# Design review: a nanobody against an Actinomycetes Cu-Zn superoxide dismutase

The target was a Cu-Zn family superoxide dismutase from Actinomycetes.

Target sequence: MRRLPLAATGVAAVLVLATGSTAPAGADPVNSLSTDSIPVLTVGRFAPYAEGAKAVTHDPKLVPTGAGVTVAATHVRRGGTLVLLAVRGLVPGRTYGAHAHTKPCGPAPADSGPHFQNVLDPVQPSVDPKYANAANEIWLDFTTNRHGVALSKTVVPWHFGARRARSVVIHFEKTSTHQGHAGTAGARLACVNVAF

Starting nanobody, numbered sequentially along the chain rather than by an antibody scheme: QVKLEESGGGLVQAGGSLRLSCAASGSTDSLSIMGWFRQAPGKEREFVADIAVFGFYIYYADSVKGRFTIYRDNYKNTVYLQMNSLKPEDTAVYYCNAESFNGGGEYWGQGTQVTVSS

Predicted complex (target, then binder):
Amino acid sequence: MRRLPLAATGVAAVLVLATGSTAPAGADPVNSLSTDSIPVLTVGRFAPYAEGAKAVTHDPKLVPTGAGVTVAATHVRRGGTLVLLAVRGLVPGRTYGAHAHTKPCGPAPADSGPHFQNVLDPVQPSVDPKYANAANEIWLDFTTNRHGVALSKTVVPWHFGARRARSVVIHFEKTSTHQGHAGTAGARLACVNVAF
Amino acid sequence: QVKLEESGGGLVQAGGSLRLSCAASGSTDSLSIMGWFRQAPGKEREFVADIAVFGFYIYYADSVKGRFTIYRDNYKNTVYLQMNSLKPEDTAVYYCNAESFNGGGEYWGQGTQVTVSS
Repeated sequence: MRRLPLAATGVAAVLVLATGSTAPAGADPVNSLSTDSIPVLTVGRFAPYAEGAKAVTHDPKLVPTGAGVTVAATHVRRGGTLVLLAVRGLVPGRTYGAHAHTKPCGPAPADSGPHFQNVLDPVQPSVDPKYANAANEIWLDFTTNRHGVALSKTVVPWHFGARRARSVVIHFEKTSTHQGHAGTAGARLACVNVAF
Repeated sequence: QVKLEESGGGLVQAGGSLRLSCAASGSTDSLSIMGWFRQAPGKEREFVADIAVFGFYIYYADSVKGRFTIYRDNYKNTVYLQMNSLKPEDTAVYYCNAESFNGGGEYWGQGTQVTVSS
């Protein structure tokens, strides 16, 4: 009850909460057809991996069990996509990296696959800033406040097509922009399944 | 940049009510969370309440839960703190606070005095 009564007044959140109260986005087989995800809203709480988990923590010290996550995305003008990330119950005053990834969350951090890139880097793992950057990928880095709460947003100048991101991953470090390390952010701490 | 302007403070009897307002101006599209802190004489500034700009999140300090309500008018970029059942220990300067998305910064208002008499 405390979660729902106080979540009122978010434009996108209010509309989607009335419809989306049920679905654990599972580790179910991915649809073979592209679907429009506009708008998408995912709400979860981090827990150790289990089948059908919506949000998974791989490091409960830095992303505790029970910590909250919300991911929302919508199309905006000029062919853009807005992505919002909200977290609560993380370590206070701490910077985390966060990115959209190609695969659903699994029991291992690597199961979420590489960063989603609109234009694929032919060289993997991708650390070339021509491809691993905030316009070609979805970067949602954040610093938590004194209560372990943060909101981040980004707008990328593209829409998903047939290839779509399937998760958002929270990382140990801020995302690097340096040559040879672009897009890297250290260990994968947590993952939330998002049906972009 | 962002400017925060508080209003609504004053003197009130114990058990009474006040509503504080904080109007944000400037580059307000960058703001993610707004809230209130307070500071009594000789004490450290303490958290009172936070609200996310889209209403996904509201959080209260334990000392004010059930008595204070924070809410936001997104059209006016204004956050309100309705303070009911006021106690003498609520006497403080109340400061509006705002945080930017992505850890981009923090802003403070000048403060408004609230005095609760016995």

All structures and binding outcomes here were predicted by a model, not measured.

## F to E at position 54

The first candidate's predicted interaction was far weaker than the starting design's. In CDR2, binder F54 had rested against target L84, whereas the glutamate variant could not be placed reliably. A charge was probably unwelcome beside that hydrophobic side chain. The starting sequence remained the working design.

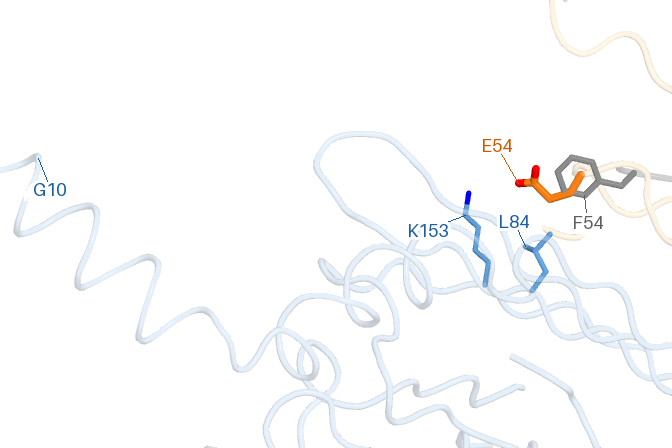
F to E at position 54, with the old side chain gray, the new one orange, and target G10, L84 and K153 blue. Throughout, dashed lines are the polar contacts of just the one model drawn; only those that persist from model to model count as bonds in the text.

## E to Q at position 99

This CDR3 replacement was predicted to enhance affinity and entered the working design. Binder E99 had hydrogen-bonded to target N145, which Q99 only grazed. The pose shifted, and binder F56 gained contact with target T70. Removing a charge may have eased burial, but the local contacts did not explain the gain.

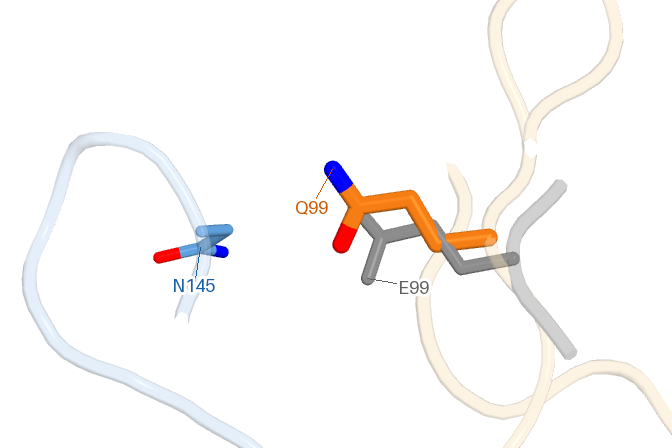
E to Q at position 99, with target N145.

## F to L at position 54 and Y to H at position 59

Modelling suggested this candidate may well bind less tightly than the working design, and it was dropped. Binder F54 no longer had a consistent partner, and L54 only brushed target A13 and L84. Binder H59 lay against target H147, as the tyrosine had. Neither change clearly accounted for the loss.

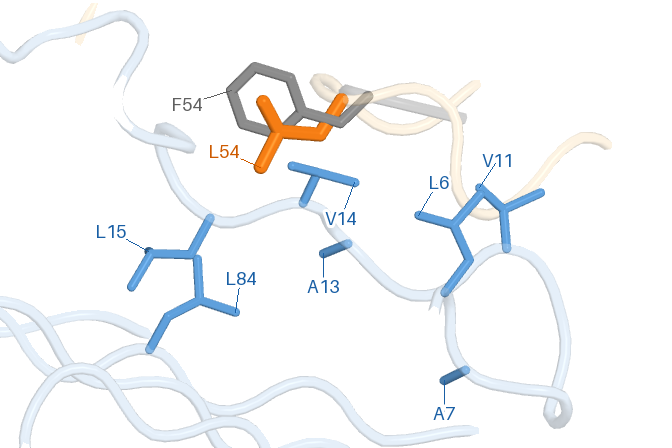
F to L at position 54, with target residues including A13 and L84.

## D to H at position 29 and I to L at position 33

With these CDR1 replacements, predicted binding was far worse, and neither was kept. The backbone of binder D29 had hydrogen-bonded to target K153, and binder I33 had touched target L151. No dependable pose emerged, so the two effects could not be separated.

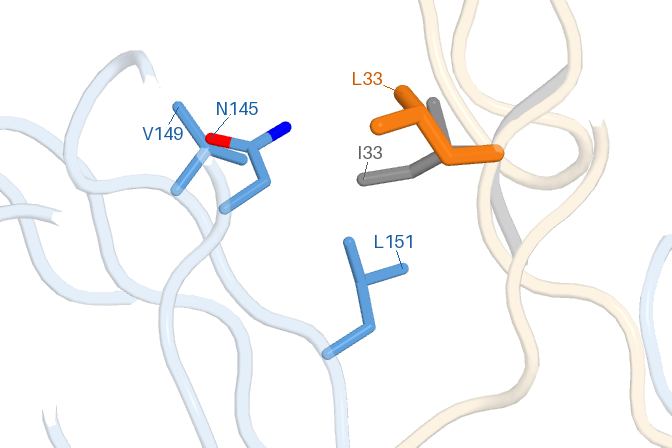
I to L at position 33, overlaid on the earlier pose, with target N145, V149 and L151.

## D to W at position 29 and F to G at position 54

The modelled interaction lost strength against the working design, which was retained. Binder W29 preserved the backbone hydrogen bond to target K153, and position 54 lacked a stable contact before and after. The pose moved, perhaps through tryptophan's bulk or glycine's flexibility.

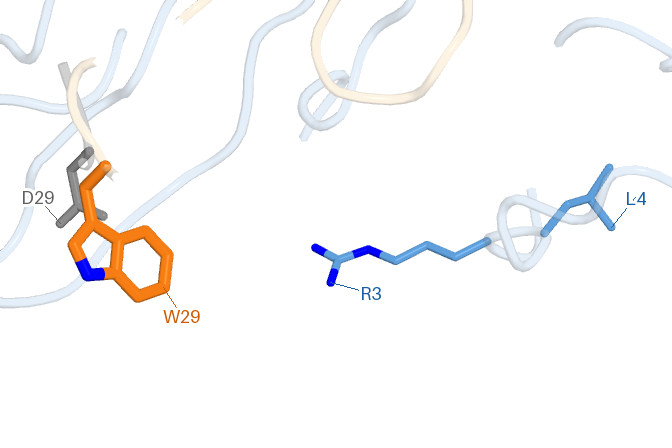
D to W at position 29, with target R3 and L4.

## D to N at position 50 and Y to R at position 57

This CDR2 pair was predicted to reduce affinity sharply and was discarded. Binder D50 had lightly touched target N145 and H147, while binder Y57 had covered target V149. The candidate had no reliable pose. Arginine may have suited the hydrophobic valine poorly, though neither replacement was tested alone.

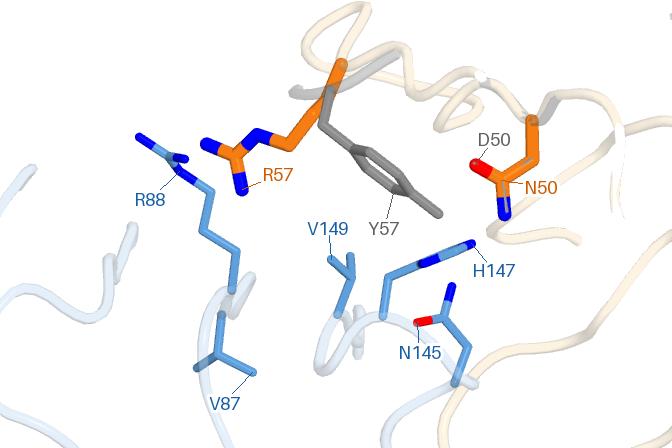
D to N at position 50 and Y to R at position 57, overlaid on the earlier pose, with target R88, N145, H147 and V149.

## D to W at position 50

Taken alone, this replacement may well loosen binding greatly, according to the prediction, and it was not kept. Binder D50 had just reached target N145 and H147; with tryptophan, the complex could not be modelled confidently. The large ring may not have fitted, or the aspartate's charge may have mattered.

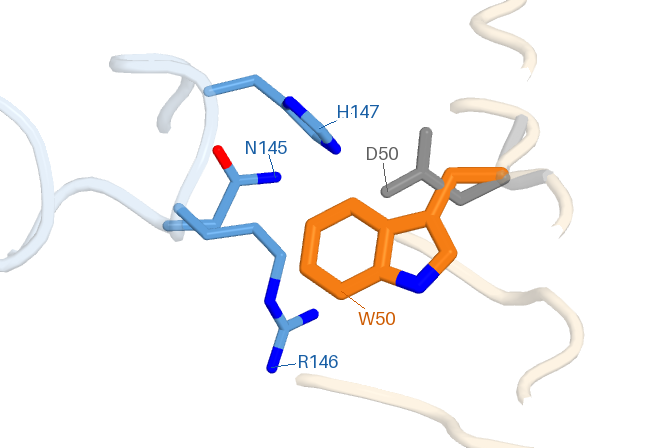
D to W at position 50, overlaid on the earlier pose, with target N145, R146 and H147.

## I to F at position 33 and G to E at position 103

With both in place, the binder plausibly bound better in the model and became the working design. Binder position 33 switched from target L151 to V149. Binder G103 had skimmed target T143, whereas E103 lay against target T95, D141 and F142, despite sharing the aspartate's negative charge.

The pose shifted. Binder D50 gained a hydrogen bond to target H147, binder F54 met target L151, and binder N102 formed a backbone-to-backbone hydrogen bond with target T143. Binder F56 left target T70. The added contacts may have outweighed the repulsion, but neither replacement could be credited separately.

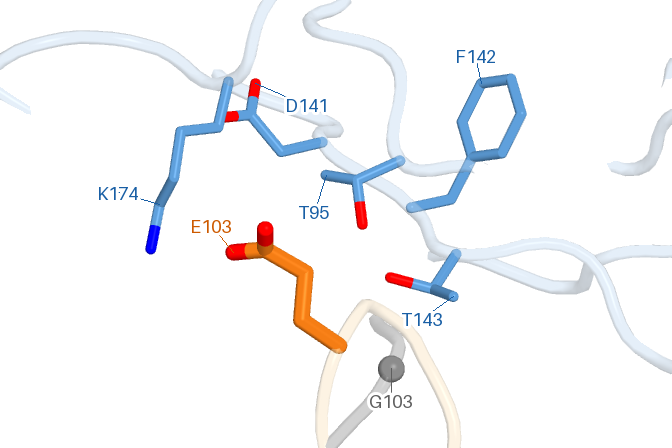
G to E at position 103, with target T95, D141, F142, T143 and K174.

## D to N at position 29 and E to K at position 103

The computed interaction weakened, so the working design stood. Binder N29 kept the backbone bond to target K153. Binder K103 retained the glutamate's packing and formed a salt bridge with target D141, while binder E106 gained another with target R146. These apparently favorable contacts left the loss unexplained.

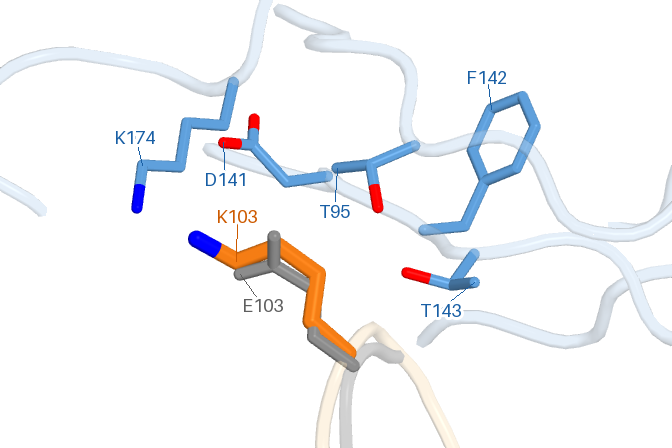
E to K at position 103, with target T95, D141, F142, T143 and K174.

## A to S at position 52

The prediction classed this CDR2 replacement as affinity-enhancing, and it was carried forward. Neither binder A52 nor S52 held a lasting target contact, so the contacts offered no explanation. The hydroxyl may have influenced the loop's shape or hydration.

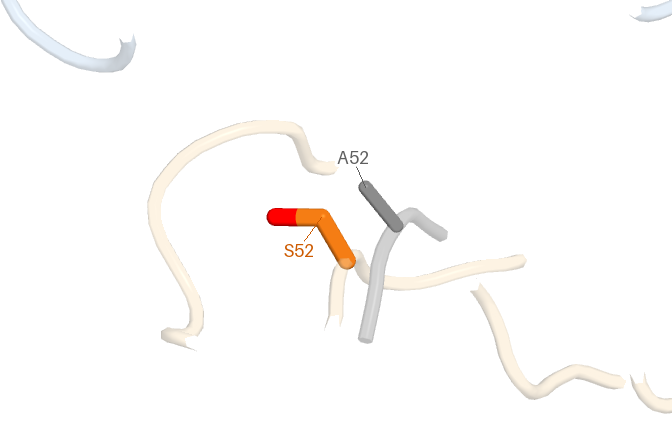
A to S at position 52, with no target residue close enough to draw.

## S to F at position 32

On its own, this replacement may well leave binding much weaker, the model indicated, and it was set aside. Binder S32 had sat against target L151, but the phenylalanine variant found no trustworthy pose. There was probably too little room for an aromatic ring.

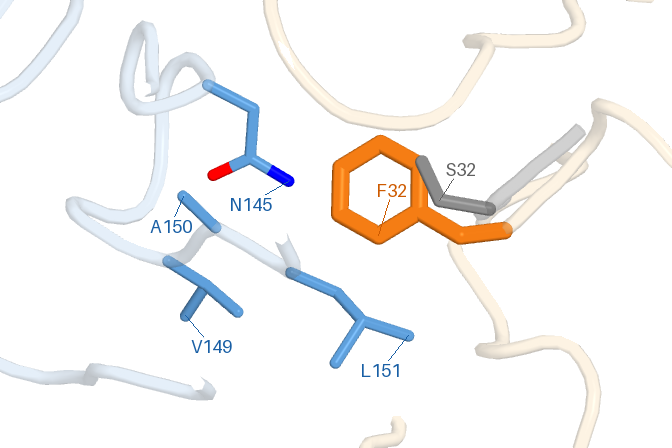
S to F at position 32, with target N145, V149, A150 and L151.

## F to L at position 54

With leucine in place, predicted binding was about the same, and the working design kept F54. Neither side chain engaged the target consistently. This hinted that histidine at binder position 59 caused the earlier paired loss, although the sequence and pose had since changed.

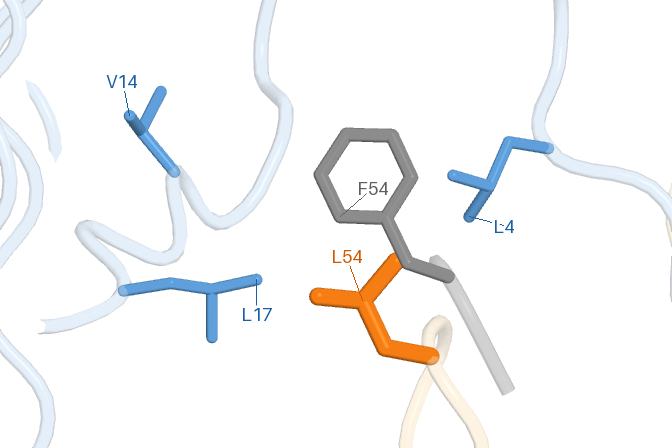
F to L at position 54, with target L4, V14 and L17.

## Y to G at position 59 and N to E at position 102

The predicted interaction lost much of its strength, and both replacements were dropped. Binder Y59 had leaned on target H147 and V149. Binder N102 had hydrogen-bonded to target S152 and to the backbone of target D141, T143, L151 and K153. No credible pose remained, and losing either set of contacts could have been responsible.

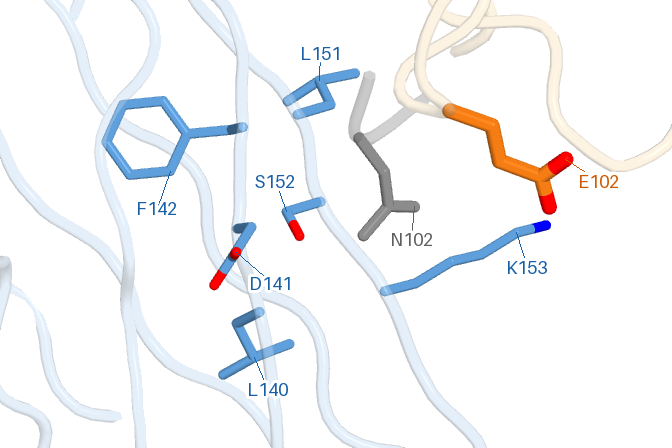
N to E at position 102, overlaid on the earlier pose, with target L140, D141, F142, L151, S152 and K153.

## F to L at position 101

This CDR3 replacement was computed to reduce affinity and was not adopted. Binder F101 had spanned target L151, S152 and K153, but leucine missed S152. Hydrogen bonds from binder D29 to target K153 and from binder N102 to target D141 also disappeared. The broad ring apparently helped seat its neighbors.

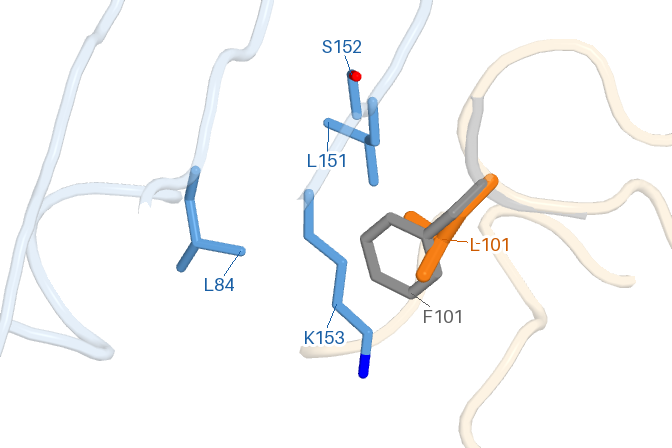
F to L at position 101, with target L84, L151, S152 and K153.

## N to I at position 102

Taken alone, this replacement may well weaken binding severely, by the model's estimate, so the working design was unchanged. The candidate could not be positioned with confidence. Isoleucine lacks the amide with which binder N102 could both donate and accept hydrogen bonds, and its network around target D141, S152 and K153 probably depended on that group.

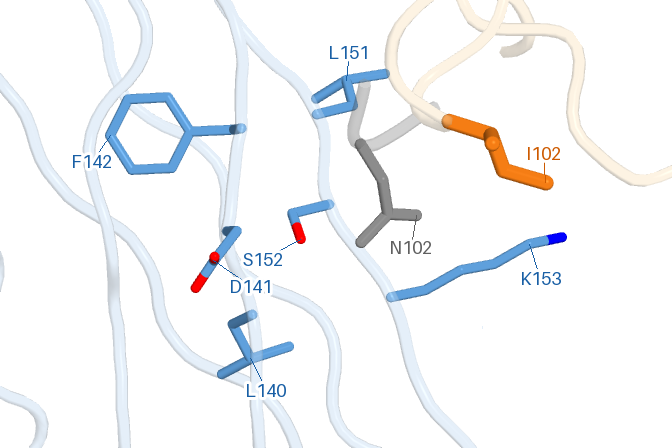
N to I at position 102, overlaid on the earlier pose, with target L140, D141, F142, L151, S152 and K153.

## The final design

The best design combined I to F at position 33, A to S at position 52, E to Q at position 99 and G to E at position 103. It was predicted to bind far better than the start, with a confidently modelled interface.

Final sequence: QVKLEESGGGLVQAGGSLRLSCAASGSTDSLSFMGWFRQAPGKEREFVADISVFGFYIYYADSVKGRFTIYRDNYKNTVYLQMNSLKPEDTAVYYCNAQSFNEGGEYWGQGTQVTVSS

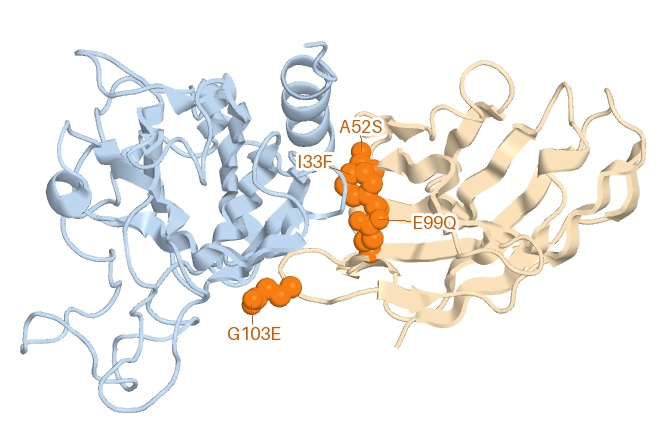
The final complex, with the target pale blue, the binder pale orange and side chains that differ from the start as orange spheres.

## What the predictions favored

The predictions favored a CDR3 with an aromatic ring at position 101 across target L151 to K153, and asparagine at 102 linking that strand to target D141 and T143. Beside them, binder E103 supplied packing, and neutral Q99, preferred to glutamate, ended up hydrogen-bonded to target N145.

Around this core, binder aromatics F33, F47, Y57 and Y59 together covered target R146, H147, V149 and L151. The models also favored a small side chain at binder position 32, aspartate at 50 facing target H147, and serine at 52. Binder position 29 bonded through its backbone, while 54 accepted phenylalanine or leucine in the final setting.

The predictions argued against bulky rings at binder positions 32 and 50, glutamate at 54, trimming F101 to leucine, and replacing N102. They also cautioned against judging by charge pairing alone, since the candidate that gained salt bridges to target D141 and R146 was expected to bind less well.